# Mutating a nanobody against a Macrococcus DUF771 protein

Target, a DUF771 domain-containing protein from Macrococcus: MQSLNVTINIPSDLVVVPKKEYEELLIAVDKSPKWWTMEDLEEKLQRERKWIIKHLIKDNVIGQHIATMTLFPPPGGHYRFDAKRLNKFIDENFDLIKERLE

Starting nanobody: EVQLVESGGGTVQPGGSLRLSCEVSGTGIRILMMGWDRQAPGKQRELVATIFSDGYTKYADSVKGRFAISRDKDKNTVYLEMNNLKPEDTAVYYCDVGYWDLRRKKIYQSWGQGTQVTVSS

Co-folded model of the target and the binder:
């Protein structure tokens, strides 16, 4: 049995993963929801709907920005949020959101 | 603290154009939104246009297609280009800013002193 030994240098900004694991990550990324529900937002922030409405959606300043990312429900309906935009907003403004947790 | 310096108002004929500008200055703040409100005599103040920190813009229905809001991040300056002006656009236009005060850890909203825009034949 013969084998070939090679040395492969991995640049510090790269990682090596098994092909199967890489393919599983691609599938998970493709399945990311384009729209969040209120339940998704509750899970992201670990806060109940009433808190989210009071402190984020109804805020005079940041609520205006979130509204551009929101499909508001008709009576009896459900909120839908632009997942990409809202997630970025939360990440970039976590300090002001955290301060409201008191 | 935050200071807002408005300019660009004036009198124009119907169909004319004006460009408003507002420079926002202050230390220790993160600007969340900038925009323009207006108030005609005897009317309630109304939102005209807003630009958010991610670049998304929003307009009142009455000005869509005629007005354009933009921002210069280097100067914290917001502009309102007003085209095809109509007599009903006559109002005092107020610059507004929503910001996070990093020291006080609060969200504030502030308005300028206003600039008159008059559209008359």
């Amino acid at each position: 049995m013969q084998s070939l030994n090679v040395t492969i240098n991995i640049p510090s900004d790269l990682v090596v993963v098994p092909k199967k694991e890489y393919e599983e990550l691609l599938i998970a990324v493709d399945k990311s929801p384009k729209w969040w529900t209120m339940e998704d937002l509750e899970e992201k922030l670990q806060r109940e709907r009433k808190w989210i409405i009071k402190h984020l959606i109804k805020d005079n300043v940041i609520g205006q920005h979130i509204a551009t990312m929101t499909l508001f429900p008709p009576p009896g309906g459900h909120y839908r949020f632009d997942a990409k935009r809202l997630n970025k907003f939360i990440d970039e403004n976590f300090d002001l959101i955290k301060e409201r947790l008191e | 603290e935050v200071q807002l310096v408005e300019s660009g108002g004036g009198t124009v004929q119907p169909g004319g154009s004006l460009r408003l500008s507002c420079e926002v200055s202050g230390t220790g703040i993160r600007i969340l939104m900038m925009g323009w409100d207006r108030q005609a005599p005897g009317k309630q103040r109304e939102l005209v246009a807003t630009i958010f920190s991610d670049g998304y813009t929003k307009y009142a229905d009455s000005v869509k297609g005629r007005f354009a809001i933009s921002r210069d991040k280097d100067k914290n300056t917001v502009y309102l280009e007003m085209n095809n002006l109509k007599p009903e656009d006559t109002a005092v236009y107020y610059c507004d800013v929503g910001y996070w005060d990093l020291r006080r850890k609060k969200i504030y909203q502030s308005w300028g002193q206003g600039t008159q825009v008059t559209v008359s034949s």

The site comprised a target loop, D59 to V61, and helical surfaces within I62 to T68 and R85 to R100. Residues are numbered sequentially along each chain, not by an antibody scheme. Every structure and binding outcome here was computed, with no experimental measurement. Each variant was compared with its parent, the best design up to that point. Mutations always refer to the nanobody.

## G28D/M33R/Q109E

Nanobody M33 lay against target V61 and Q64, Q109 met V61, and G28 had no stable contact. Predicted affinity fell sharply. No reliable pose emerged, and the three new charges could not be judged separately.

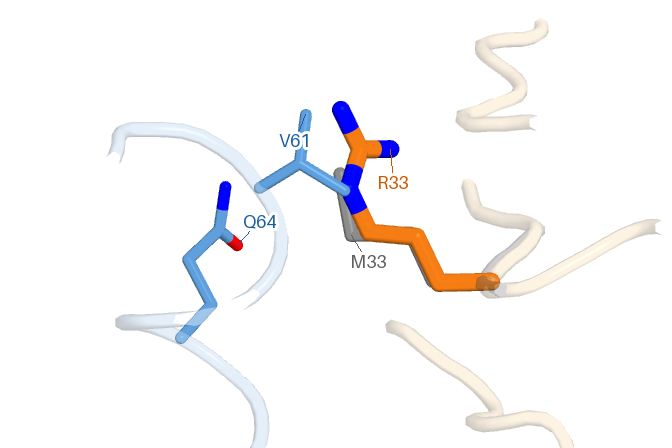
M33R near target V61 and Q64, overlaid on the parent pose, with the old side chain gray, the new orange and target residues blue. Each close-up shows one of several predicted models, with close polar atoms joined by dashes; the discussion ignores those that don't recur across predictions.

## M33F/F52Y/Y56W/I107L

Besides M33, this variant changed F52 (against target Q64, H65 and T68), Y56 (against T68 and R85) and I107 (against V61 and I62). It was far less likely to bind, by the model, and its placement was uncertain. Three enlarged side chains may have crowded the interface.

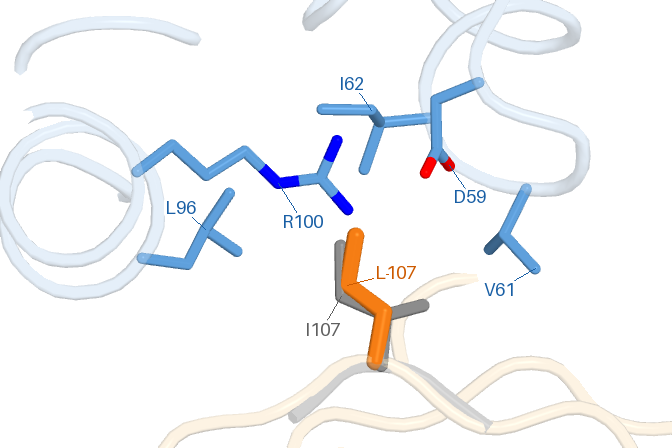
I107L near target V61, I62 and L96, overlaid on the parent pose.

## L32V/F52Q/L102S

L32 rested on target V61 and L96, F52 covered Q64, H65 and T68, and L102 grazed D95. Predicted binding was much weaker, without a dependable pose. Each mutation removed nonpolar surface, a possible shared cause.

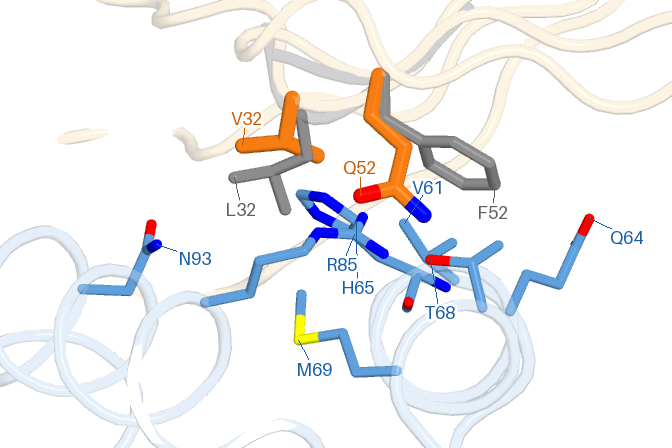
L32V/F52Q near target V61, Q64 and H65, overlaid on the parent pose.

## D54F

In CDR2, D54 hydrogen-bonded to target H65 and formed a salt bridge with R85. Phenylalanine was predicted to destabilize the complex severely, leaving the pose unresolved. Its bulky, neutral ring can make neither bond, which probably explains the loss.

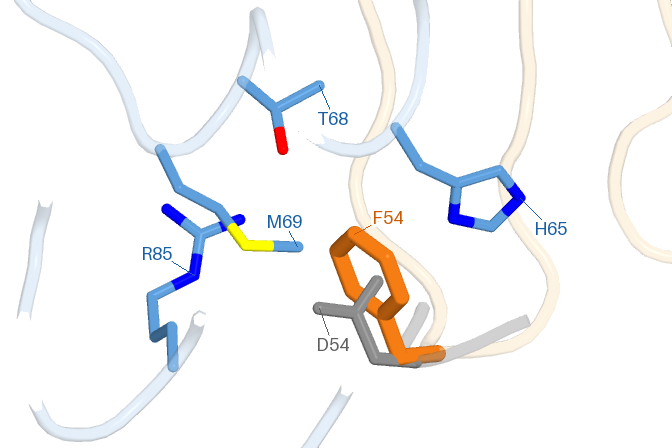
D54F beside target H65 and R85.

## R30A/F52T/G98F/W100I

R30 formed a salt bridge with target D95, while W100 hydrogen-bonded to D95 and lay on L96 and E99. G98 skimmed V61, and F52 covered Q64, H65 and T68. Predicted affinity dropped steeply, with no credible pose. Losing two aromatics and a charge pair may have been too costly.

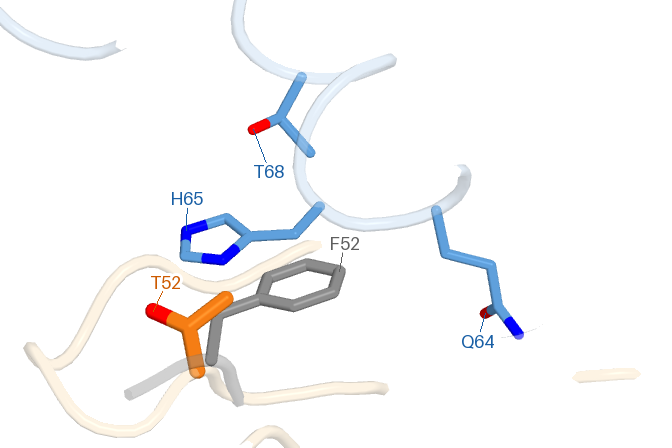
F52T near target Q64, H65 and T68, overlaid on the parent pose.

## F52M/Y56D/I107D

F52 and Y56 spanned target Q64, H65, T68 and R85, and I107 met V61 and I62. The mutations were expected to reduce affinity greatly, and the docking was unreliable. Burying aspartate against aliphatic residues is costly, although that change was not isolated.

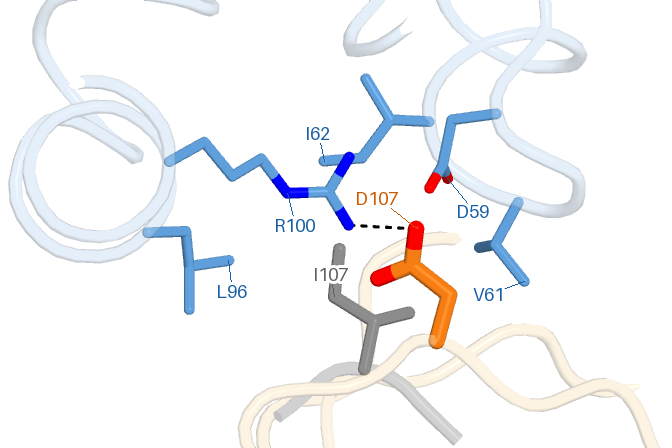
I107D beside target V61, I62 and L96.

## R30D/T50N/G98R/W100N

R30 and W100 both bonded to target D95, G98 brushed V61, and T50 had no regular partner. Predicted binding became far weaker, and no pose was convincing. Among several possible causes, nanobody D30 could have repelled target D95.

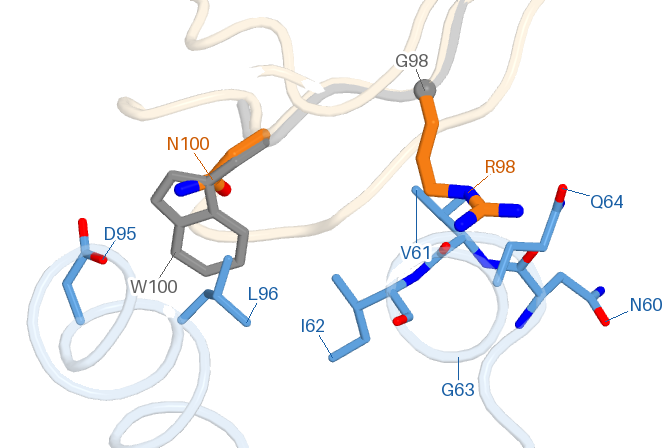
G98R/W100N near target V61, D95 and L96, overlaid on the parent pose.

## Y108E

In CDR3, Y108 made only glancing contact with target V61. Glutamate made binding far less likely, by the model, with no trustworthy pose. So marginal a contact does not explain the result.

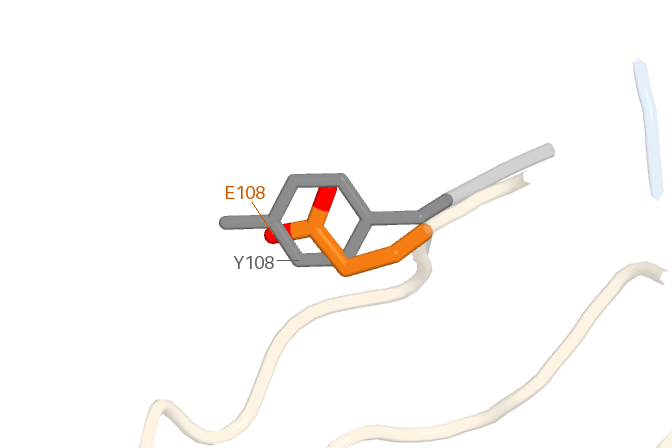
Y108E overlaid on the parent pose, with no target residue close enough to draw.

## T50Q/S53Y/Y99F

S53 just reached target H65, while T50 and Y99 had no persistent contacts. Predicted affinity rose, and this variant became the parent. Y53 lay against target H65 and F89 and hydrogen-bonded to E92 and N93, Q50 hydrogen-bonded to Q64, and F99 remained unengaged. Tyrosine plausibly suited this patch by offering a ring to the aromatics and a hydroxyl to the polar residues, though its share was not isolated.

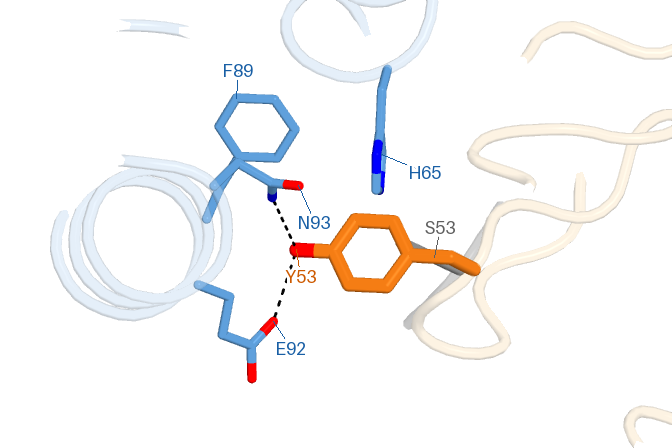
S53Y among target H65, F89, E92 and N93.

## I107L

I107 sat against target V61 and I62. Leucine was predicted to stabilize the complex and was carried forward. It kept those contacts and added L96, which nanobody L32 relinquished, while Q109 gained a hydrogen bond to target Q64. Branching farther from the backbone probably let leucine fill this hydrophobic patch better.

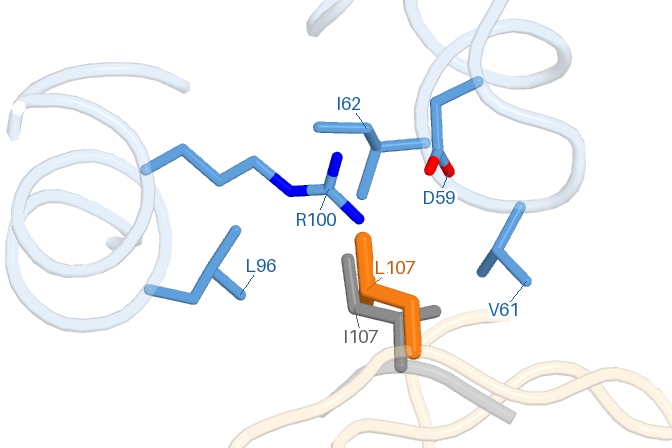
I107L beside target V61, I62 and L96.

## F52T/W100I/K105R/L107F

F52 covered target Q64, H65 and T68, W100 lay on L96 and E99, K105 paired with E99, and L107 occupied the hydrophobic patch. Predicted affinity fell heavily, and the pose was indeterminate. Arginine preserved the charge, so altered packing at the other positions seemed the likelier cause.

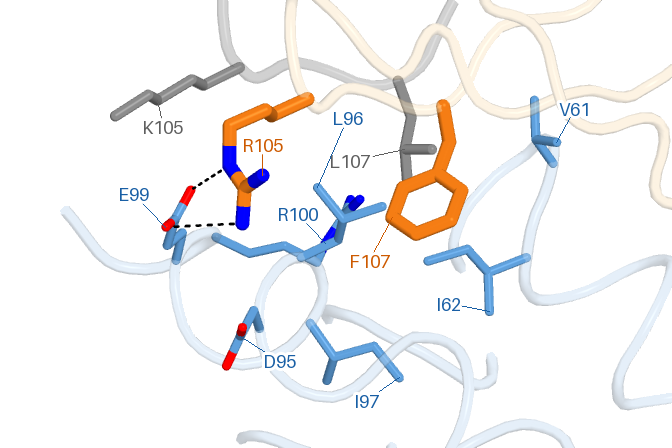
L107F/K105R near target V61, I62, L96 and E99.

## D54Y/W100N/K105R

D54 bonded to target H65 and R85, while W100 and K105 both met E99. This combination was expected to reduce affinity markedly and gave no reliable complex. As with D54F, losing the carboxylate may have sufficed.

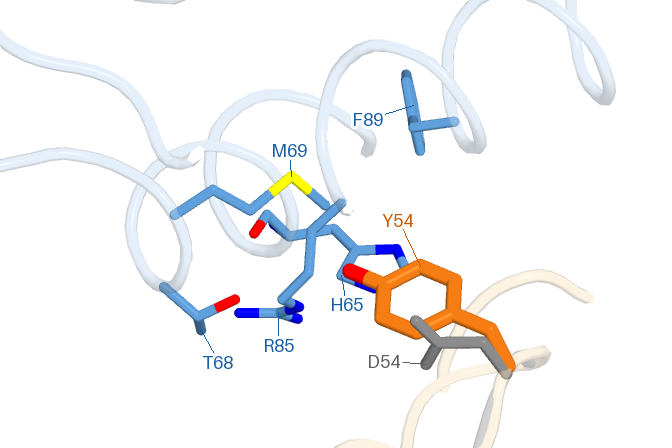
D54Y near target H65 and R85, overlaid on the parent pose.

## M33Q/Y53S/L107I

M33 now touched only target Q64, Y53 engaged H65, F89, E92 and N93, and L107 reached V61, I62 and L96. Predicted binding was much weaker. Q33 met V61 and hydrogen-bonded to Q64, but S53 merely grazed H65, I107 lost L96, and D54 lost H65. Reversing two earlier mutations probably outweighed the new bond.

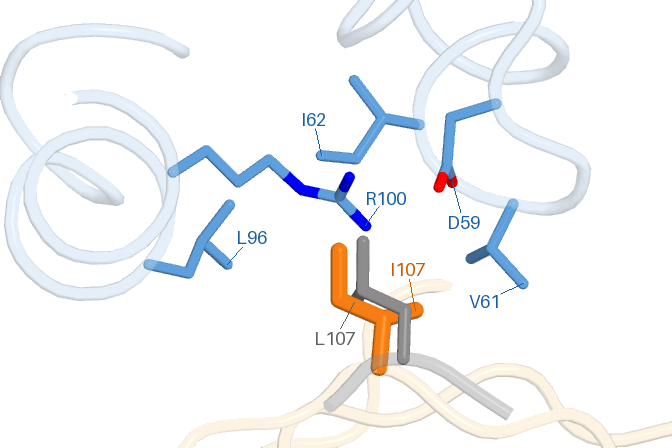
L107I beside target V61, I62 and L96.

## Y53T/D54K/Y56I/K58R

Y53 and D54 flanked target H65, D54 and Y56 met R85, and K58 skimmed T68. The variant was predicted to destabilize the complex greatly, and could not be placed reliably. Lysine facing target R85 may have compounded the loss of both tyrosines.

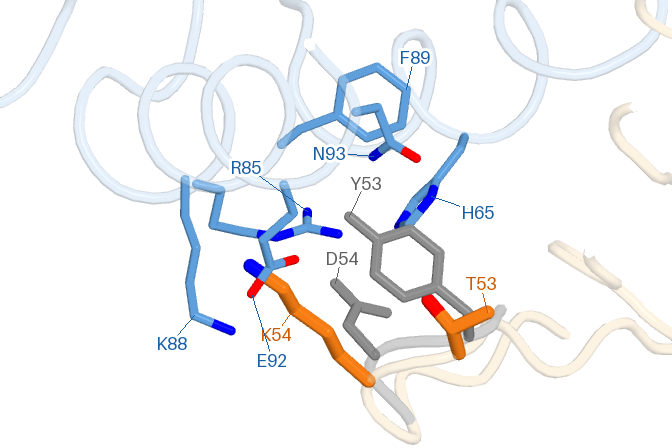
Y53T/D54K near target H65, R85 and F89, overlaid on the parent pose.

## Y53G/Y56I/Y108S

Y53 bridged target H65, F89, E92 and N93, Y56 rested on T68 and R85, and Y108 brushed V61. Predicted affinity fell a long way. G53 scarcely reached H65, I56 retained only R85, and S108 stayed peripheral. Removing Y53, as in the Y53S variant, was the likeliest cause.

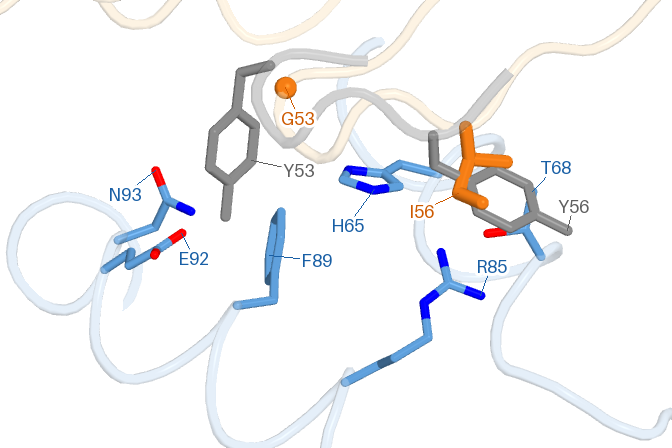
Y53G/Y56I near target H65, R85, F89 and E92.

## G28D/M33R/Y56V/Y108R

M33 met target Q64, Y56 met T68 and R85, Y108 grazed V61, and G28 had no lasting contact. These mutations were expected to enhance affinity, and all passed into the new parent. R33 hydrogen-bonded to the backbone of target N60 and V61 and lay against V61, suggesting that its long, donor-rich side chain suited the loop. V56 kept only T68, which F52 lost, while L107 gained R100. D28 and R108 remained peripheral.

G28D/M33R had also appeared in the first variant, so the predicted loss there may have reflected Q109E or the different parent.

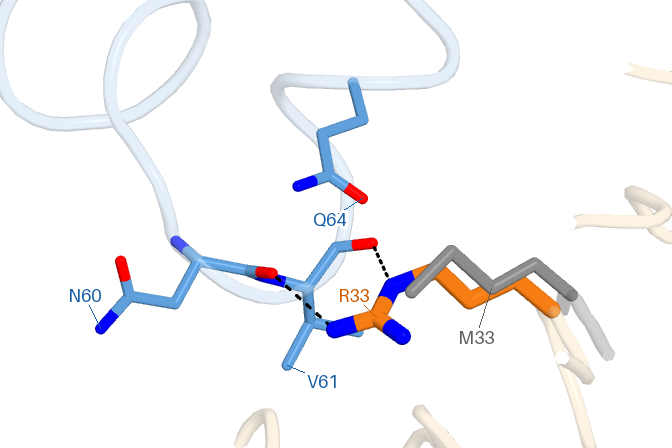
M33R beside target N60, V61 and Q64.

## F52Q

F52 now lay against target Q64 and H65. Glutamine made predicted binding far weaker and left the pose in doubt. A flexible amide presumably could not replace the flat, nonpolar ring.

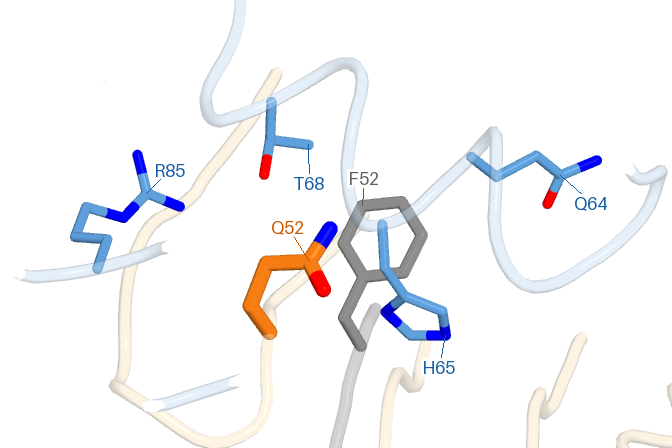
F52Q beside target Q64, H65 and T68.

## R30H/W100H/L107Y/Q109M

R30 bonded to target N93 and D95, W100 and L107 both met L96, and Q109 skimmed N60 and V61. By the model, this variant was much less likely to bind and had no settled pose. A weakened charge pair and poorer hydrophobic fit may both have contributed.

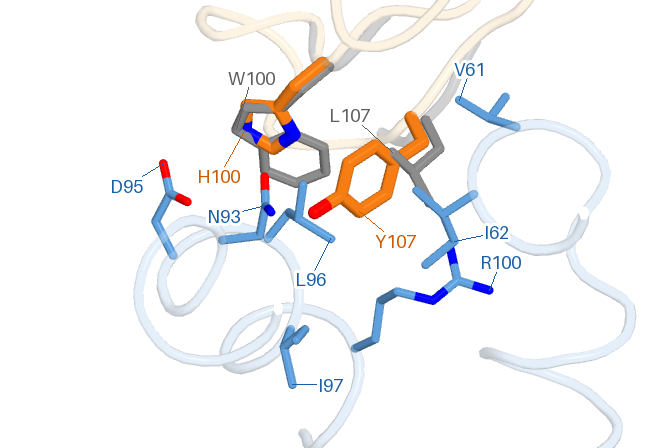
L107Y/W100H near target V61, I62 and L96, overlaid on the parent pose.

## F52N

The parent's F52 again covered target Q64 and H65. With asparagine, predicted affinity fell sharply and no dependable pose was found. As with glutamine, losing the ring's packing surface was the probable reason.

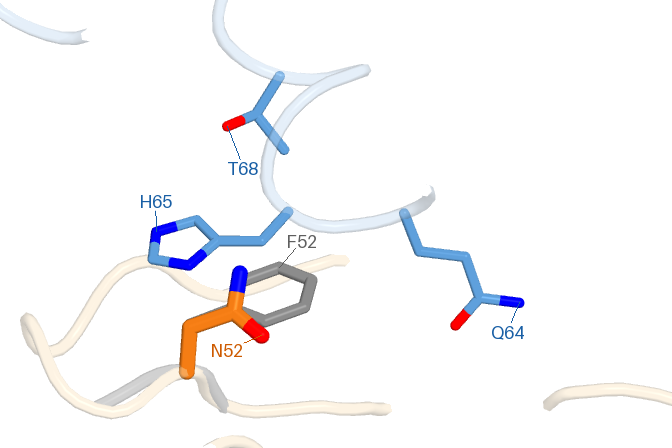
F52N near target Q64, H65 and T68, overlaid on the parent pose.

## The final design and the target's preferences

The best design carried G28D/M33R/T50Q/S53Y/Y56V/Y99F/I107L/Y108R. Its interface was modelled with confidence, and its predicted binding was far stronger than that of the starting nanobody.

Final sequence: EVQLVESGGGTVQPGGSLRLSCEVSGTDIRILRMGWDRQAPGKQRELVAQIFYDGVTKYADSVKGRFAISRDKDKNTVYLEMNNLKPEDTAVYYCDVGFWDLRRKKLRQSWGQGTQVTVSS

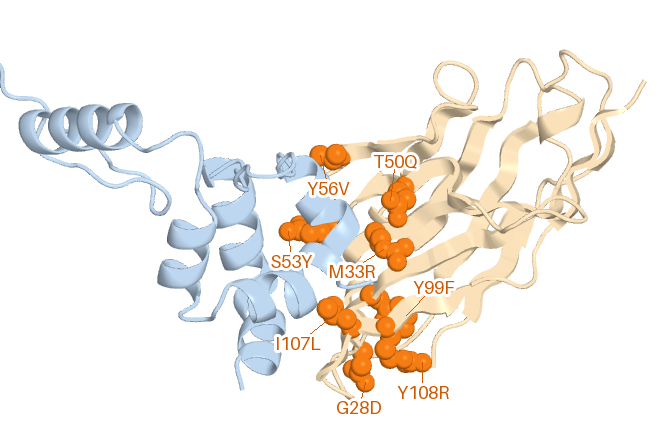
The final complex, with the target pale blue, the nanobody pale orange and side chains differing from the start as orange spheres.

The predictions favored three nanobody residues around target H65: phenylalanine at 52, tyrosine at 53 reaching F89, E92 and N93, and aspartate at 54 pairing with R85. Leucine at 107 suited the patch formed by target V61, I62 and L96. Support was less direct for R33 at the loop backbone, W100 on L96 and E99, and R30 and K105 opposite D95 and E99, since none was tested alone. Position 56 could accommodate valine.

Single mutations argued against amides at 52, phenylalanine at 54 and, for unclear reasons, glutamate at 108. Combined mutations suggested that the model also disfavored shrinking Y53, replacing W100, or placing a charged or aromatic side chain at 107.